Reading an antibody interface on an Arthrobacter metalloprotease

The target is a metalloprotease from Arthrobacter, and the sequence used here may be only one domain of it. The binder is an antibody Fv, a heavy-chain variable domain (H:) paired with a light-chain one (L:). Structures and outcomes alike are computed; no experiment has tested any of these effects.

Target sequence: MRIEISRSGGFAGMTRTWSLEVSPAEAEERWLPLADRAAEAPRGEEARLERDQRDRYVYHIVIGYQEVTLPESRLDEPWKELIERARRGSTG

Starting binder: VH: EVQLVESGGGLVQPGGSLRLSCAASGYTFSHYYVHWVRQAPGKGLEWVARVDVLEGTASYNQKFKGRFTLSVDNSKNTAYLQMNSLRAEDTAVYYCARNNLAWWGQGTLVTVSS VL: DIQMTQSPSSLSASVGDRVTITCRSSQSITSSNGSTYLHWYQQKPGKAPKLLIYTVSRLLSGVPSRFSGSGSGTDFTLTISSLQPEDFATYFCSQNNHKPYTFGQGTKVEIK

Computed backbone of the complex, before any changes:
């Protein structure tokens, strides 16, 4: 399964994109459950707490049937690991 | 192969009760929320509820609060929709789904008729 | 509850036609993190709905490239660039940004 990650924002406003392939088994056991739970998190209520746009990257993670959008300040360890794997493995 | 198979539909009189089952296979049941969505004949789709299979907690469309109850049996990889005080307008095909409505079963028909 | 209103309710078109279906939400369905949780489903008679497009414009794997989605704010569009006989179906938009999740009333596409 292909996972696409884009990072936008920051000081220069630049967009960077990475991707990786994971096996169907890894996706089913690890990444799809994580995305499913992110889809059930309350949307809109958390935003009232975050207004520092100067140092904030926003990550868009396209995985399976979902787009998960996370500000850099809210990346949990599984998401950080996924992004780092994509950076190390990506040729584009 | 991931499968969701609904069962338990049928004919019931107004005021009656019915329990629907959603039997899951081909994946780790507790990893995903299970949703119920219904569709009256020739009509649109209506989200009913979802259950956190891991925690066993449910969230309902308030339209159905108090009449419908979701539960899970992890030993059988099955989610249940208990429907009470049924009305004619509850006549629909009931689908279960996972992955935030990306993967659907084939549905089970509930007919509420006097 | 967020109402999703589709237009038209039905249409007839010939194979090869460009078909456009619109969907309007009664309020914003964009999350605080900037994603717009608007999805499109196809449903054929006697079958469960099938996801085509998620988050406005992202095609699900295996969906033909003649399908596309666009829009912003509260106004969204599904386009079929060259209608095929297998595209005879009812199409639904949906939102899952706010609970309860809600669907448009559907648009029936009939092939002449």
């Amino acid at each position: 399964m292909r996972i696409e990650i884009s990072r936008s924002g920051g000081f220069a406003g630049m967009t960077r994109t990475w991707s990786l392939e994971v096996s169907p088994a890894e996706a089913e056991e690890r990444w799809l459950p994580l995305a499913d739970r992110a889809a059930e998190a309350p949307r809109g209520e958390e935003a009232r707490l975050e207004r520092d746009q100067r140092d904030r990257y926003v990550y868009h993670i396209v995985i399976g049937y979902q787009e998960v959008t996370l500000p850099e300040s809210r990346l949990d360890e599984p998401w950080k690991e996924l992004i780092e794997r994509a950076r190390r493995g990506s040729t584009g | 192969e991931v499968q969701l198979v609904e069962s338990g539909g049928g004919l019931v009189q107004p005021g009656g009760s019915l329990r629907l089952s959603c039997a899951a296979s081909g994946y780790t049941f507790s990893h995903y929320y299970v949703h119920w969505v219904r569709q009256a004949p020739g009509k649109g789709l209506e989200w009913v509820a979802r259950v956190d299979v891991l925690e066993g907690t449910a969230s309902y469309n308030q339209k159905f609060k108090g009449r419908f109850t979701l539960s899970v049996d992890n030993s059988k990889n099955t989610a249940y929709l208990q429907m009470n005080s049924l009305r004619a307008e509850d006549t629909a095909v009931y689908y279960c789904a996972r992955n935030n409505l990306a993967w659907w079963g084939q549905g089970t028909l509930v007919t509420v008729s006097s | 509850d967020i109402q999703m209103t589709q237009s038209p309710s039905s249409l007839s078109a010939s194979v090869g036609d460009r078909v456009t279906i619109t969907c309007r939400s009664s309020q914003s369905i964009t999350s605080s993190n900037g994603s717009t949780y608007l999805h499109w489903y196809q449903q054929k008679p006697g079958k469960a709905p099938k996801l085509l497009i998620y988050t406005v414009s992202r095609l699900l794997s295996g969906v033909p490239s003649r399908f596309s989605g666009s829009g912003s704010g509260t106004d969204f569009t599904l386009t079929i660039s060259s209608l095929q006989p297998e595209d005879f179906a009812t199409y639904f938009c949906s939102q899952n940004n706010h609970k309860p999740y809600t669907f448009g009333q559907g648009t029936k596409v009939e092939i002449k």

Residues are numbered sequentially along each chain, so the numbers don't follow antibody conventions. The site joins a helical stretch with many charges (Glu28, Glu29, Asp36, Arg37), a loop carrying Glu40 and Arg43, and strands around Val62 and Glu67, with Tyr65 between them. In the starting model, the heavy chain mostly covers the helix and the light chain mostly covers the strands. Each variant below changes two binder residues of the incumbent, the best design so far.

1. Problem: H:Tyr27, in CDR-H1, only grazes target Glu28. L:Asn96, in CDR-L3, makes a hydrogen bond to Arg43 through its own backbone. What is the expected binding outcome of H:Y27R/L:N96R? Solution: Probably improved binding, so both substitutions are carried forward. The modelled pose shifts. H:Arg27 still only grazes Glu28, while L:Arg96 now hydrogen-bonds to Gln66. H:Tyr33 gains a hydrogen bond to Glu40, but H:Arg98 loses its salt bridge with Glu28. A positive charge near Glu28 and Glu29 plausibly helps, though the two changes can't be separated.

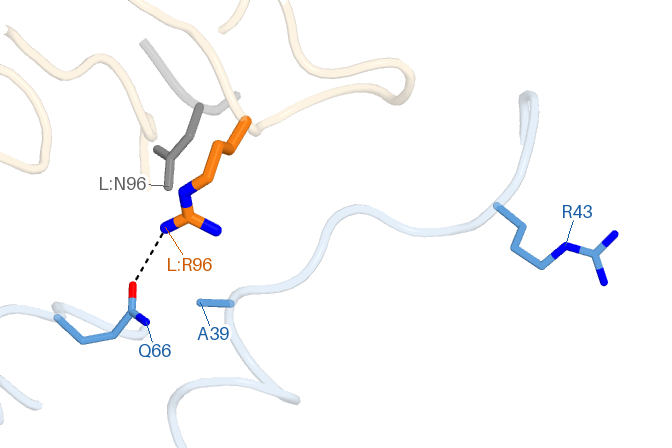
Close-up of L:N96R near target residues Ala39, Arg43 and Gln66, with the old side chain in gray, the new one in orange and the target's residues in blue. These views use one predicted model apiece and draw its polar contacts as dashes; the text counts only contacts that most of the models share.

2. Problem: H:Tyr33, in CDR-H1, packs against target Asp36, Arg37 and Glu40 and hydrogen-bonds to Glu40. L:Gln27, in CDR-L1, has no steady contact with the target. Would you expect H:Y33E/L:Q27K to destabilise the binder–target complex? Solution: Yes, the complex is likely destabilised, and by a wide margin, so the incumbent stays. The model gives no pose reliable enough to read new contacts from. The likely problem is H:Glu33, which puts a negative charge beside Asp36 and Glu40.

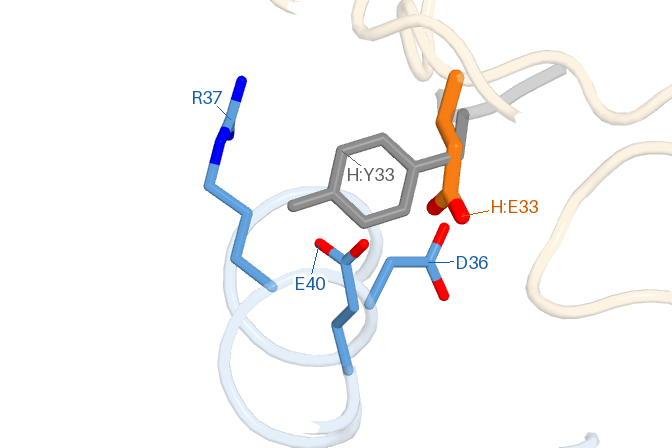
Close-up of H:Y33E, laid onto the earlier design's pose, with target residues Asp36, Arg37 and Glu40.

3. Problem: H:Asp52, in CDR-H2, forms a salt bridge with target Arg37. L:Tyr54, a framework residue, hydrogen-bonds to the backbone of Gly64 and packs against Tyr65 and Gln66. Quick q: does H:D52Y/L:Y54M make the binder bind the target better? Solution: No, it is predicted to bind far worse, and the incumbent stays. H:Tyr52 still packs against Arg37 and hydrogen-bonds to it, but the salt bridge is gone. L:Met54 keeps the packing, adds Glu67, and loses the hydrogen bond to Gly64. Losing the charge pair is a plausible cause, but the pose also shifts and the pair isn't separated.

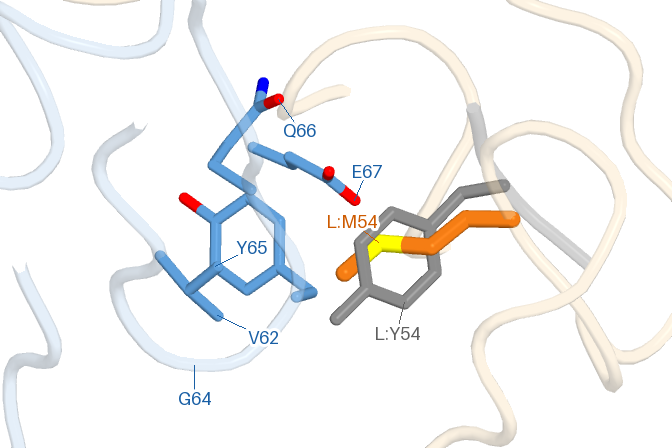
Close-up of L:Y54M with target residues Val62, Gly64, Tyr65, Gln66 and Glu67.

4. Problem: H:Asn99, in CDR-H3, hydrogen-bonds to target Asp36 and Tyr65 and packs against Tyr65. L:His98, in CDR-L3, only brushes Ala41. Does the H:N99S/L:H98Y variant still hold onto the target as well as before? Solution: Yes, and the prediction is even better, so both substitutions join the incumbent. H:Ser99 keeps its contacts with Tyr65 but gives up Asp36, and L:Tyr98 still just brushes Ala41. Elsewhere, H:Thr28 gains a hydrogen bond to Glu28 and packs against Glu28 and Glu29. Those gains may contribute, but the contacts don't show which substitution is responsible.

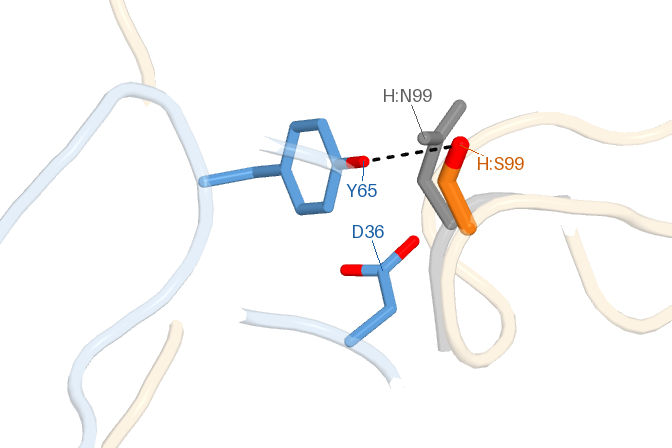
Close-up of H:N99S with target residues Asp36 and Tyr65.

5. Problem: H:Tyr32, in CDR-H1, hydrogen-bonds to both the side chain and the backbone of target Glu28, and packs against Glu28, Leu32, Pro33 and Asp36. L:Ser35, in CDR-L1, hydrogen-bonds to Glu67 and Thr69. What is the expected binding outcome of H:Y32F/L:S35N? Solution: Probably much diminished binding; the incumbent stays. H:Phe32 has only faint contact with Glu28, Pro33 and Asp36. L:Asn35 keeps Thr69, loses Glu67 and packs against Val68. Phenylalanine lacks tyrosine's hydroxyl, so it can't make the hydrogen bonds to Glu28, a likely part of the loss.

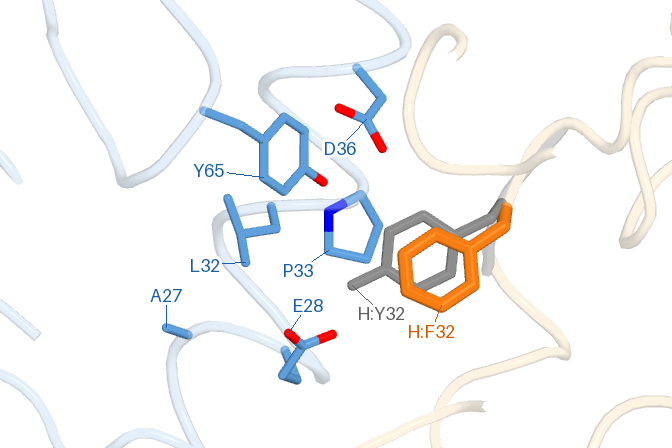
Close-up of H:Y32F with target residues Ala27, Glu28, Leu32, Pro33, Asp36 and Tyr65.

6. Problem: The same H:Tyr32 change now comes with a different partner, L:Asn33 in CDR-L1, which lightly touches target Leu49, Val58 and Thr69. Would you expect H:Y32F/L:N33Y to destabilise the binder–target complex? Solution: Yes, the complex is likely destabilised, and the incumbent stays. H:Phe32 barely reaches Asp36, and H:Thr28 loses its contacts with Glu28 and Glu29. L:Tyr33 does gain packing against Glu50, Val58, Thr69 and Pro71, apparently not enough to compensate. Again, the missing hydroxyl at H:32 is a reasonable suspect.

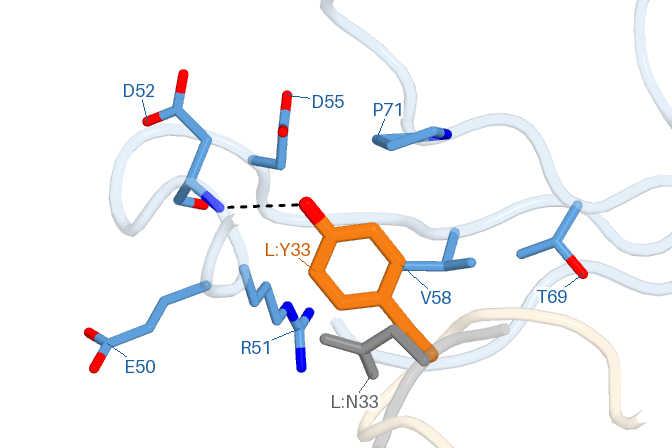
Close-up of L:N33Y with target residues Glu50, Arg51, Asp52, Asp55, Val58, Thr69 and Pro71.

7. Problem: L:Asn33, with its light contacts, changes again, this time alongside L:Tyr54, which hydrogen-bonds to the backbone of target Gly64 and packs against Tyr65 and Gln66. Quick q: does L:N33Y/L:Y54F make the binder bind the target better? Solution: No, predicted binding stays about the same, so the incumbent stays. L:Tyr33 now packs against Glu46. L:Phe54 loses the hydrogen bond but packs against Val62, Gly64, Tyr65 and Gln66. The aromatic ring kept at L:54 may offset the lost hydrogen bond.

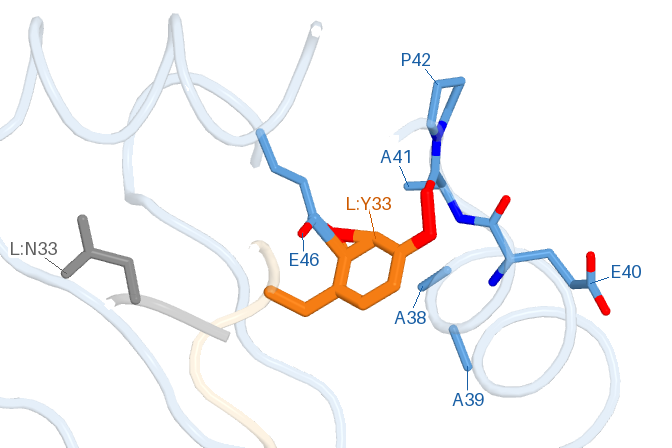
Close-up of L:N33Y, with the old binder laid onto the new pose, and target residues Ala38, Ala39, Glu40, Ala41, Pro42 and Glu46.

8. Problem: H:Asp52 pairs with target Arg37 through a salt bridge, and L:Gly34, in CDR-L1, just touches Thr69. Does the H:D52H/L:G34N variant still hold onto the target as well as before? Solution: No, it is expected to hold on far less well, and the incumbent stays. No trustworthy pose emerges, so new contacts can't be described. Histidine lacks the negative charge that pairs with Arg37, which probably hurts, although L:Asn34 may contribute too.

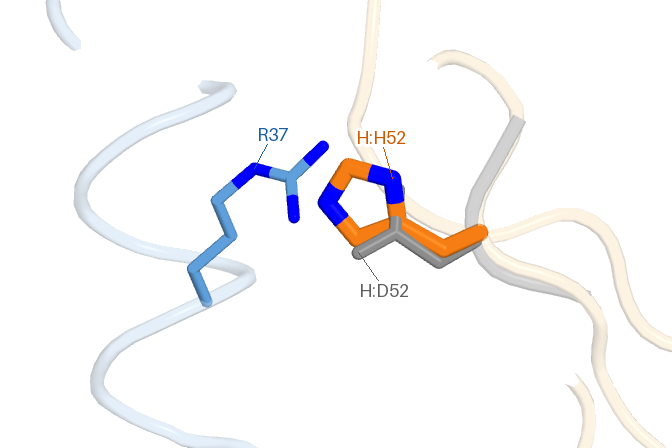
Close-up of H:D52H, laid onto the earlier design's pose, with target residue Arg37.

9. Problem: Two CDR-H3 residues sit against target Tyr65: H:Ser99 hydrogen-bonds to it and packs there, and H:Ala102 packs there too. What is the expected binding outcome of H:S99I/H:A102D? Solution: Probably much diminished binding; the incumbent stays. The model again offers no dependable pose. Isoleucine's side chain can't replace serine's hydrogen bond, which is one likely cost, but the aspartate may matter as well.

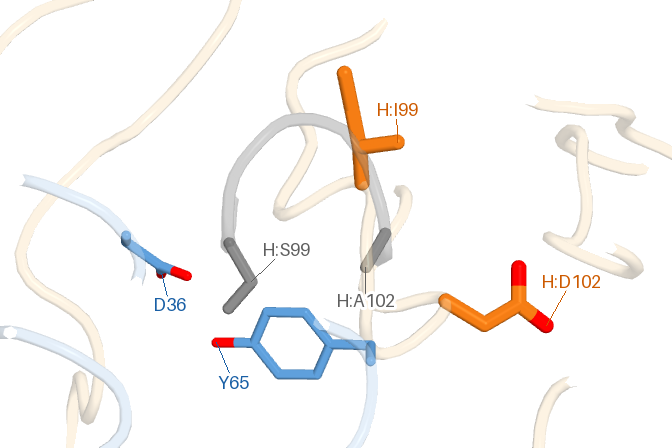
Close-up of H:S99I and H:A102D, laid onto the earlier design's pose, with target residues Asp36 and Tyr65.

10. Problem: H:Ser59, in CDR-H2, grazes target Arg43, and L:Arg96 hydrogen-bonds to Gln66. Would you expect H:S59F/L:R96F to destabilise the binder–target complex? Solution: No, complex stability likely stays the same, and the incumbent stays. Neither phenylalanine makes steady contact with the target. H:Asn100 also loses its contacts with Asp36, while L:Tyr54 adds packing against Gly64. The hydrogen bond from L:Arg96 therefore looks dispensable, at least in this pairing.

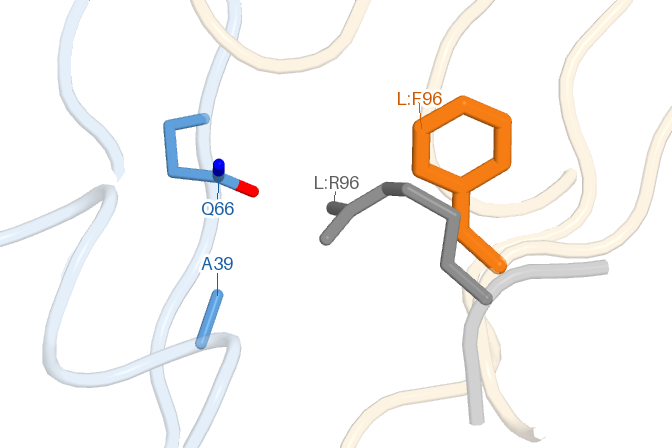
Close-up of L:R96F with target residues Ala39 and Gln66.

11. Problem: H:Arg50, in CDR-H2, forms a salt bridge with target Glu40. L:Tyr101, in CDR-L3, lightly touches Glu40 and Ala41. Quick q: does H:R50N/L:Y101H make the binder bind the target better? Solution: No, it is predicted to bind worse, and the incumbent stays. H:Asn50 still hydrogen-bonds to Glu40, but L:His101 has no steady contact, and H:Tyr33 loses its own hydrogen bond to Glu40. Neutral asparagine can't replace arginine's charge, a likely contributor.

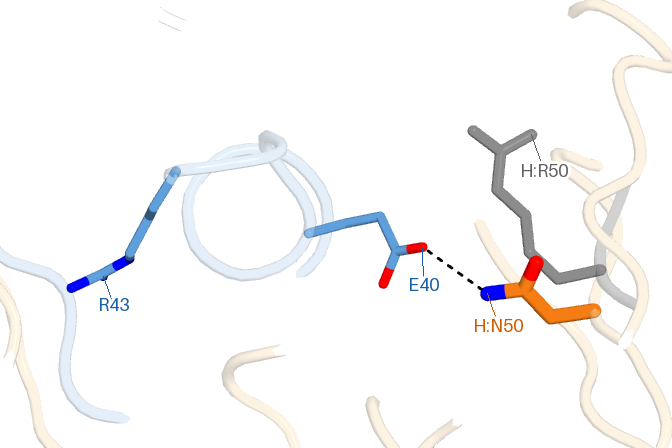
Close-up of H:R50N with target residues Glu40 and Arg43.

12. Problem: Two residues meet target Glu40. H:Tyr33 hydrogen-bonds to it and packs against it and Arg37; L:Lys99, in CDR-L3, forms a salt bridge with it and packs against it and Ala41. Does the H:Y33F/L:K99L variant still hold onto the target as well as before? Solution: Yes, about as well by prediction, so the incumbent stays. H:Phe33 keeps the packing, and L:Leu99 keeps only Ala41. H:His35 and H:Asn100 gain hydrogen bonds to Glu40, which may make up for those lost there.

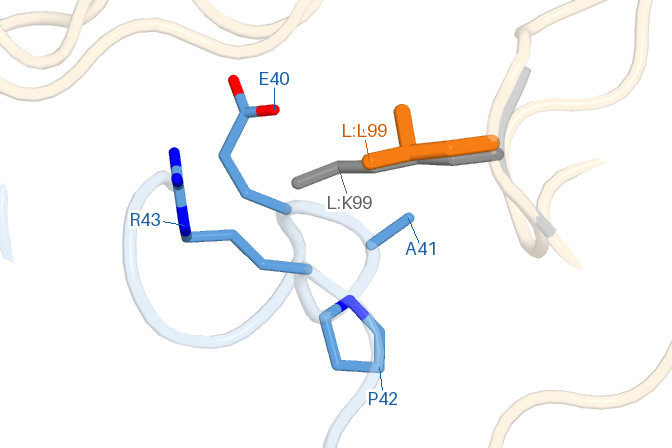
Close-up of L:K99L with target residues Glu40, Ala41, Pro42 and Arg43.

13. Problem: H:Arg50 holds target Glu40 by a salt bridge, and L:Ser35 hydrogen-bonds to Glu67 and Thr69. What is the expected binding outcome of H:R50Y/L:S35H? Solution: Probably much diminished binding; the incumbent stays. H:Tyr50 packs against Glu40 without the charge pair. L:His35 packs against Glu67, Val68 and Thr69 and hydrogen-bonds to Thr69, yet the pose shifts and H:Thr28 loses its contacts with Glu28 and Glu29. The lost positive charge at H:50 is a likely factor, not an isolated one.

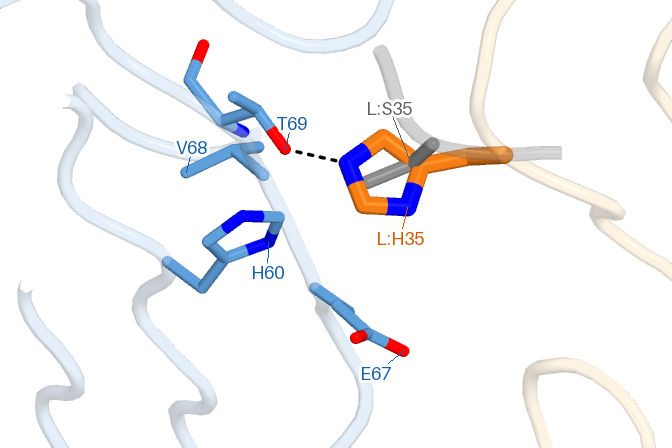
Close-up of L:S35H with target residues His60, Glu67, Val68 and Thr69.

14. Problem: H:Ser99 hydrogen-bonds to target Tyr65 and packs against it, while L:Ser35 hydrogen-bonds to Glu67 and Thr69. Would you expect H:S99I/L:S35H to destabilise the binder–target complex? Solution: Yes, the complex is likely strongly destabilised, and the incumbent stays. There is no reliable pose to interpret. Isoleucine again removes a polar side chain facing Tyr65, which may hurt, but L:His35 can't be cleared of blame.

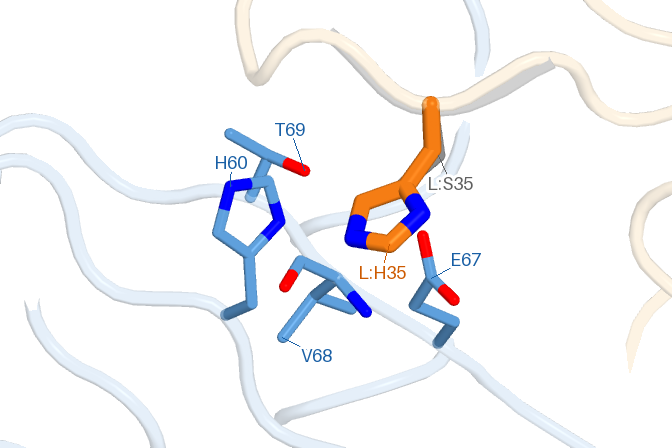
Close-up of L:S35H, laid onto the earlier design's pose, with target residues His60, Glu67, Val68 and Thr69.

15. Problem: L:Thr55, in CDR-L2, packs against target Glu67, and L:Lys99 forms a salt bridge with Glu40. Quick q: does L:T55R/L:K99L make the binder bind the target better? Solution: No, it is predicted to bind far worse, and the incumbent stays. L:Arg55 actually gains a salt bridge with Glu67, while L:Leu99 keeps only its packing against Ala41. The pose shifts and H:Thr28 loses its contacts with Glu28 and Glu29. The local contacts don't explain so large a drop.

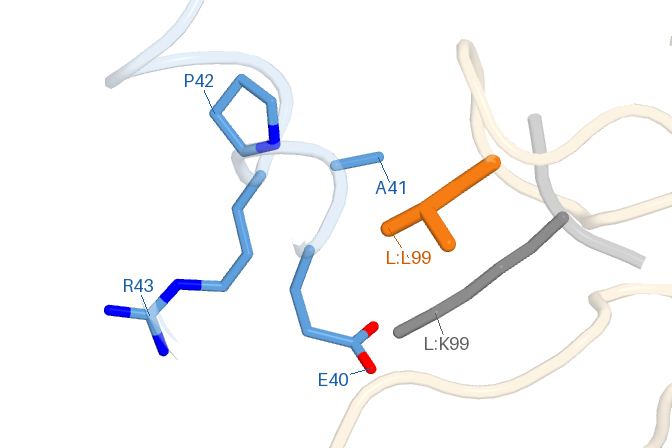
Close-up of L:K99L with target residues Glu40, Ala41, Pro42 and Arg43.

The overall best is the variant from the fourth comparison, which carries H:Y27R/H:N99S/L:N96R/L:H98Y relative to the start. It is predicted to bind far better than the starting design, with moderate confidence in its modelled interface. In that model, H:Arg27 forms a salt bridge with target Glu29.

Final binder: VH: EVQLVESGGGLVQPGGSLRLSCAASGRTFSHYYVHWVRQAPGKGLEWVARVDVLEGTASYNQKFKGRFTLSVDNSKNTAYLQMNSLRAEDTAVYYCARSNLAWWGQGTLVTVSS VL: DIQMTQSPSSLSASVGDRVTITCRSSQSITSSNGSTYLHWYQQKPGKAPKLLIYTVSRLLSGVPSRFSGSGSGTDFTLTISSLQPEDFATYFCSQRNYKPYTFGQGTKVEIK

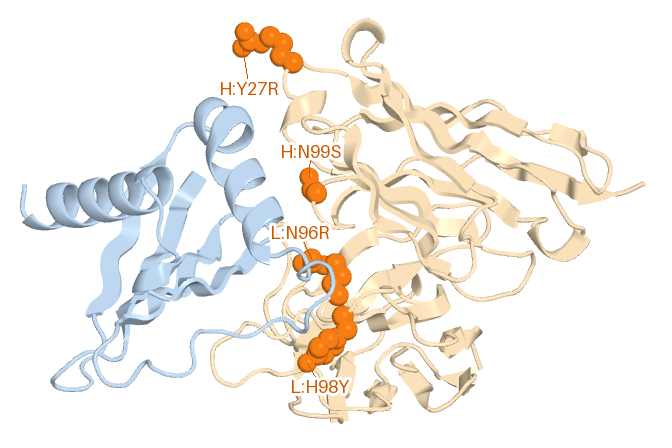
The whole final complex, with the target in pale blue, the binder in pale orange and the side chains that differ from the start as orange spheres.

What this target wants from a binder

The predictions favor matching the charges on the helix and its neighboring loop. At H:52, keep aspartate opposite Arg37: both tyrosine and histidine appear in much weaker variants. At H:50, keep arginine opposite Glu40, since asparagine and tyrosine both accompany losses. Arginine at H:27 suits the acidic Glu28 and Glu29, though it was only tried alongside L:N96R.

H:32 favors tyrosine, whose hydroxyl can hydrogen-bond to Glu28; phenylalanine falls short with two different partners. H:33 favors an aromatic ring. Phenylalanine seems tolerated there, while an acidic residue is best avoided beside Asp36 and Glu40.

Against Tyr65, H:99 favors a small polar residue such as serine, and isoleucine is a poor bet. On the light chain, serine at L:35 is the safe choice near Glu67 and Thr69, although its replacements always came with another suspect change. L:33, L:54 and L:96 look more forgiving: tyrosine, phenylalanine and phenylalanine, respectively, each appear in a variant predicted to match the incumbent. Leucine at L:99 is tolerated in one pairing but not in the one with arginine at L:55, so that arginine deserves caution. An added salt bridge is no guarantee of better predicted binding.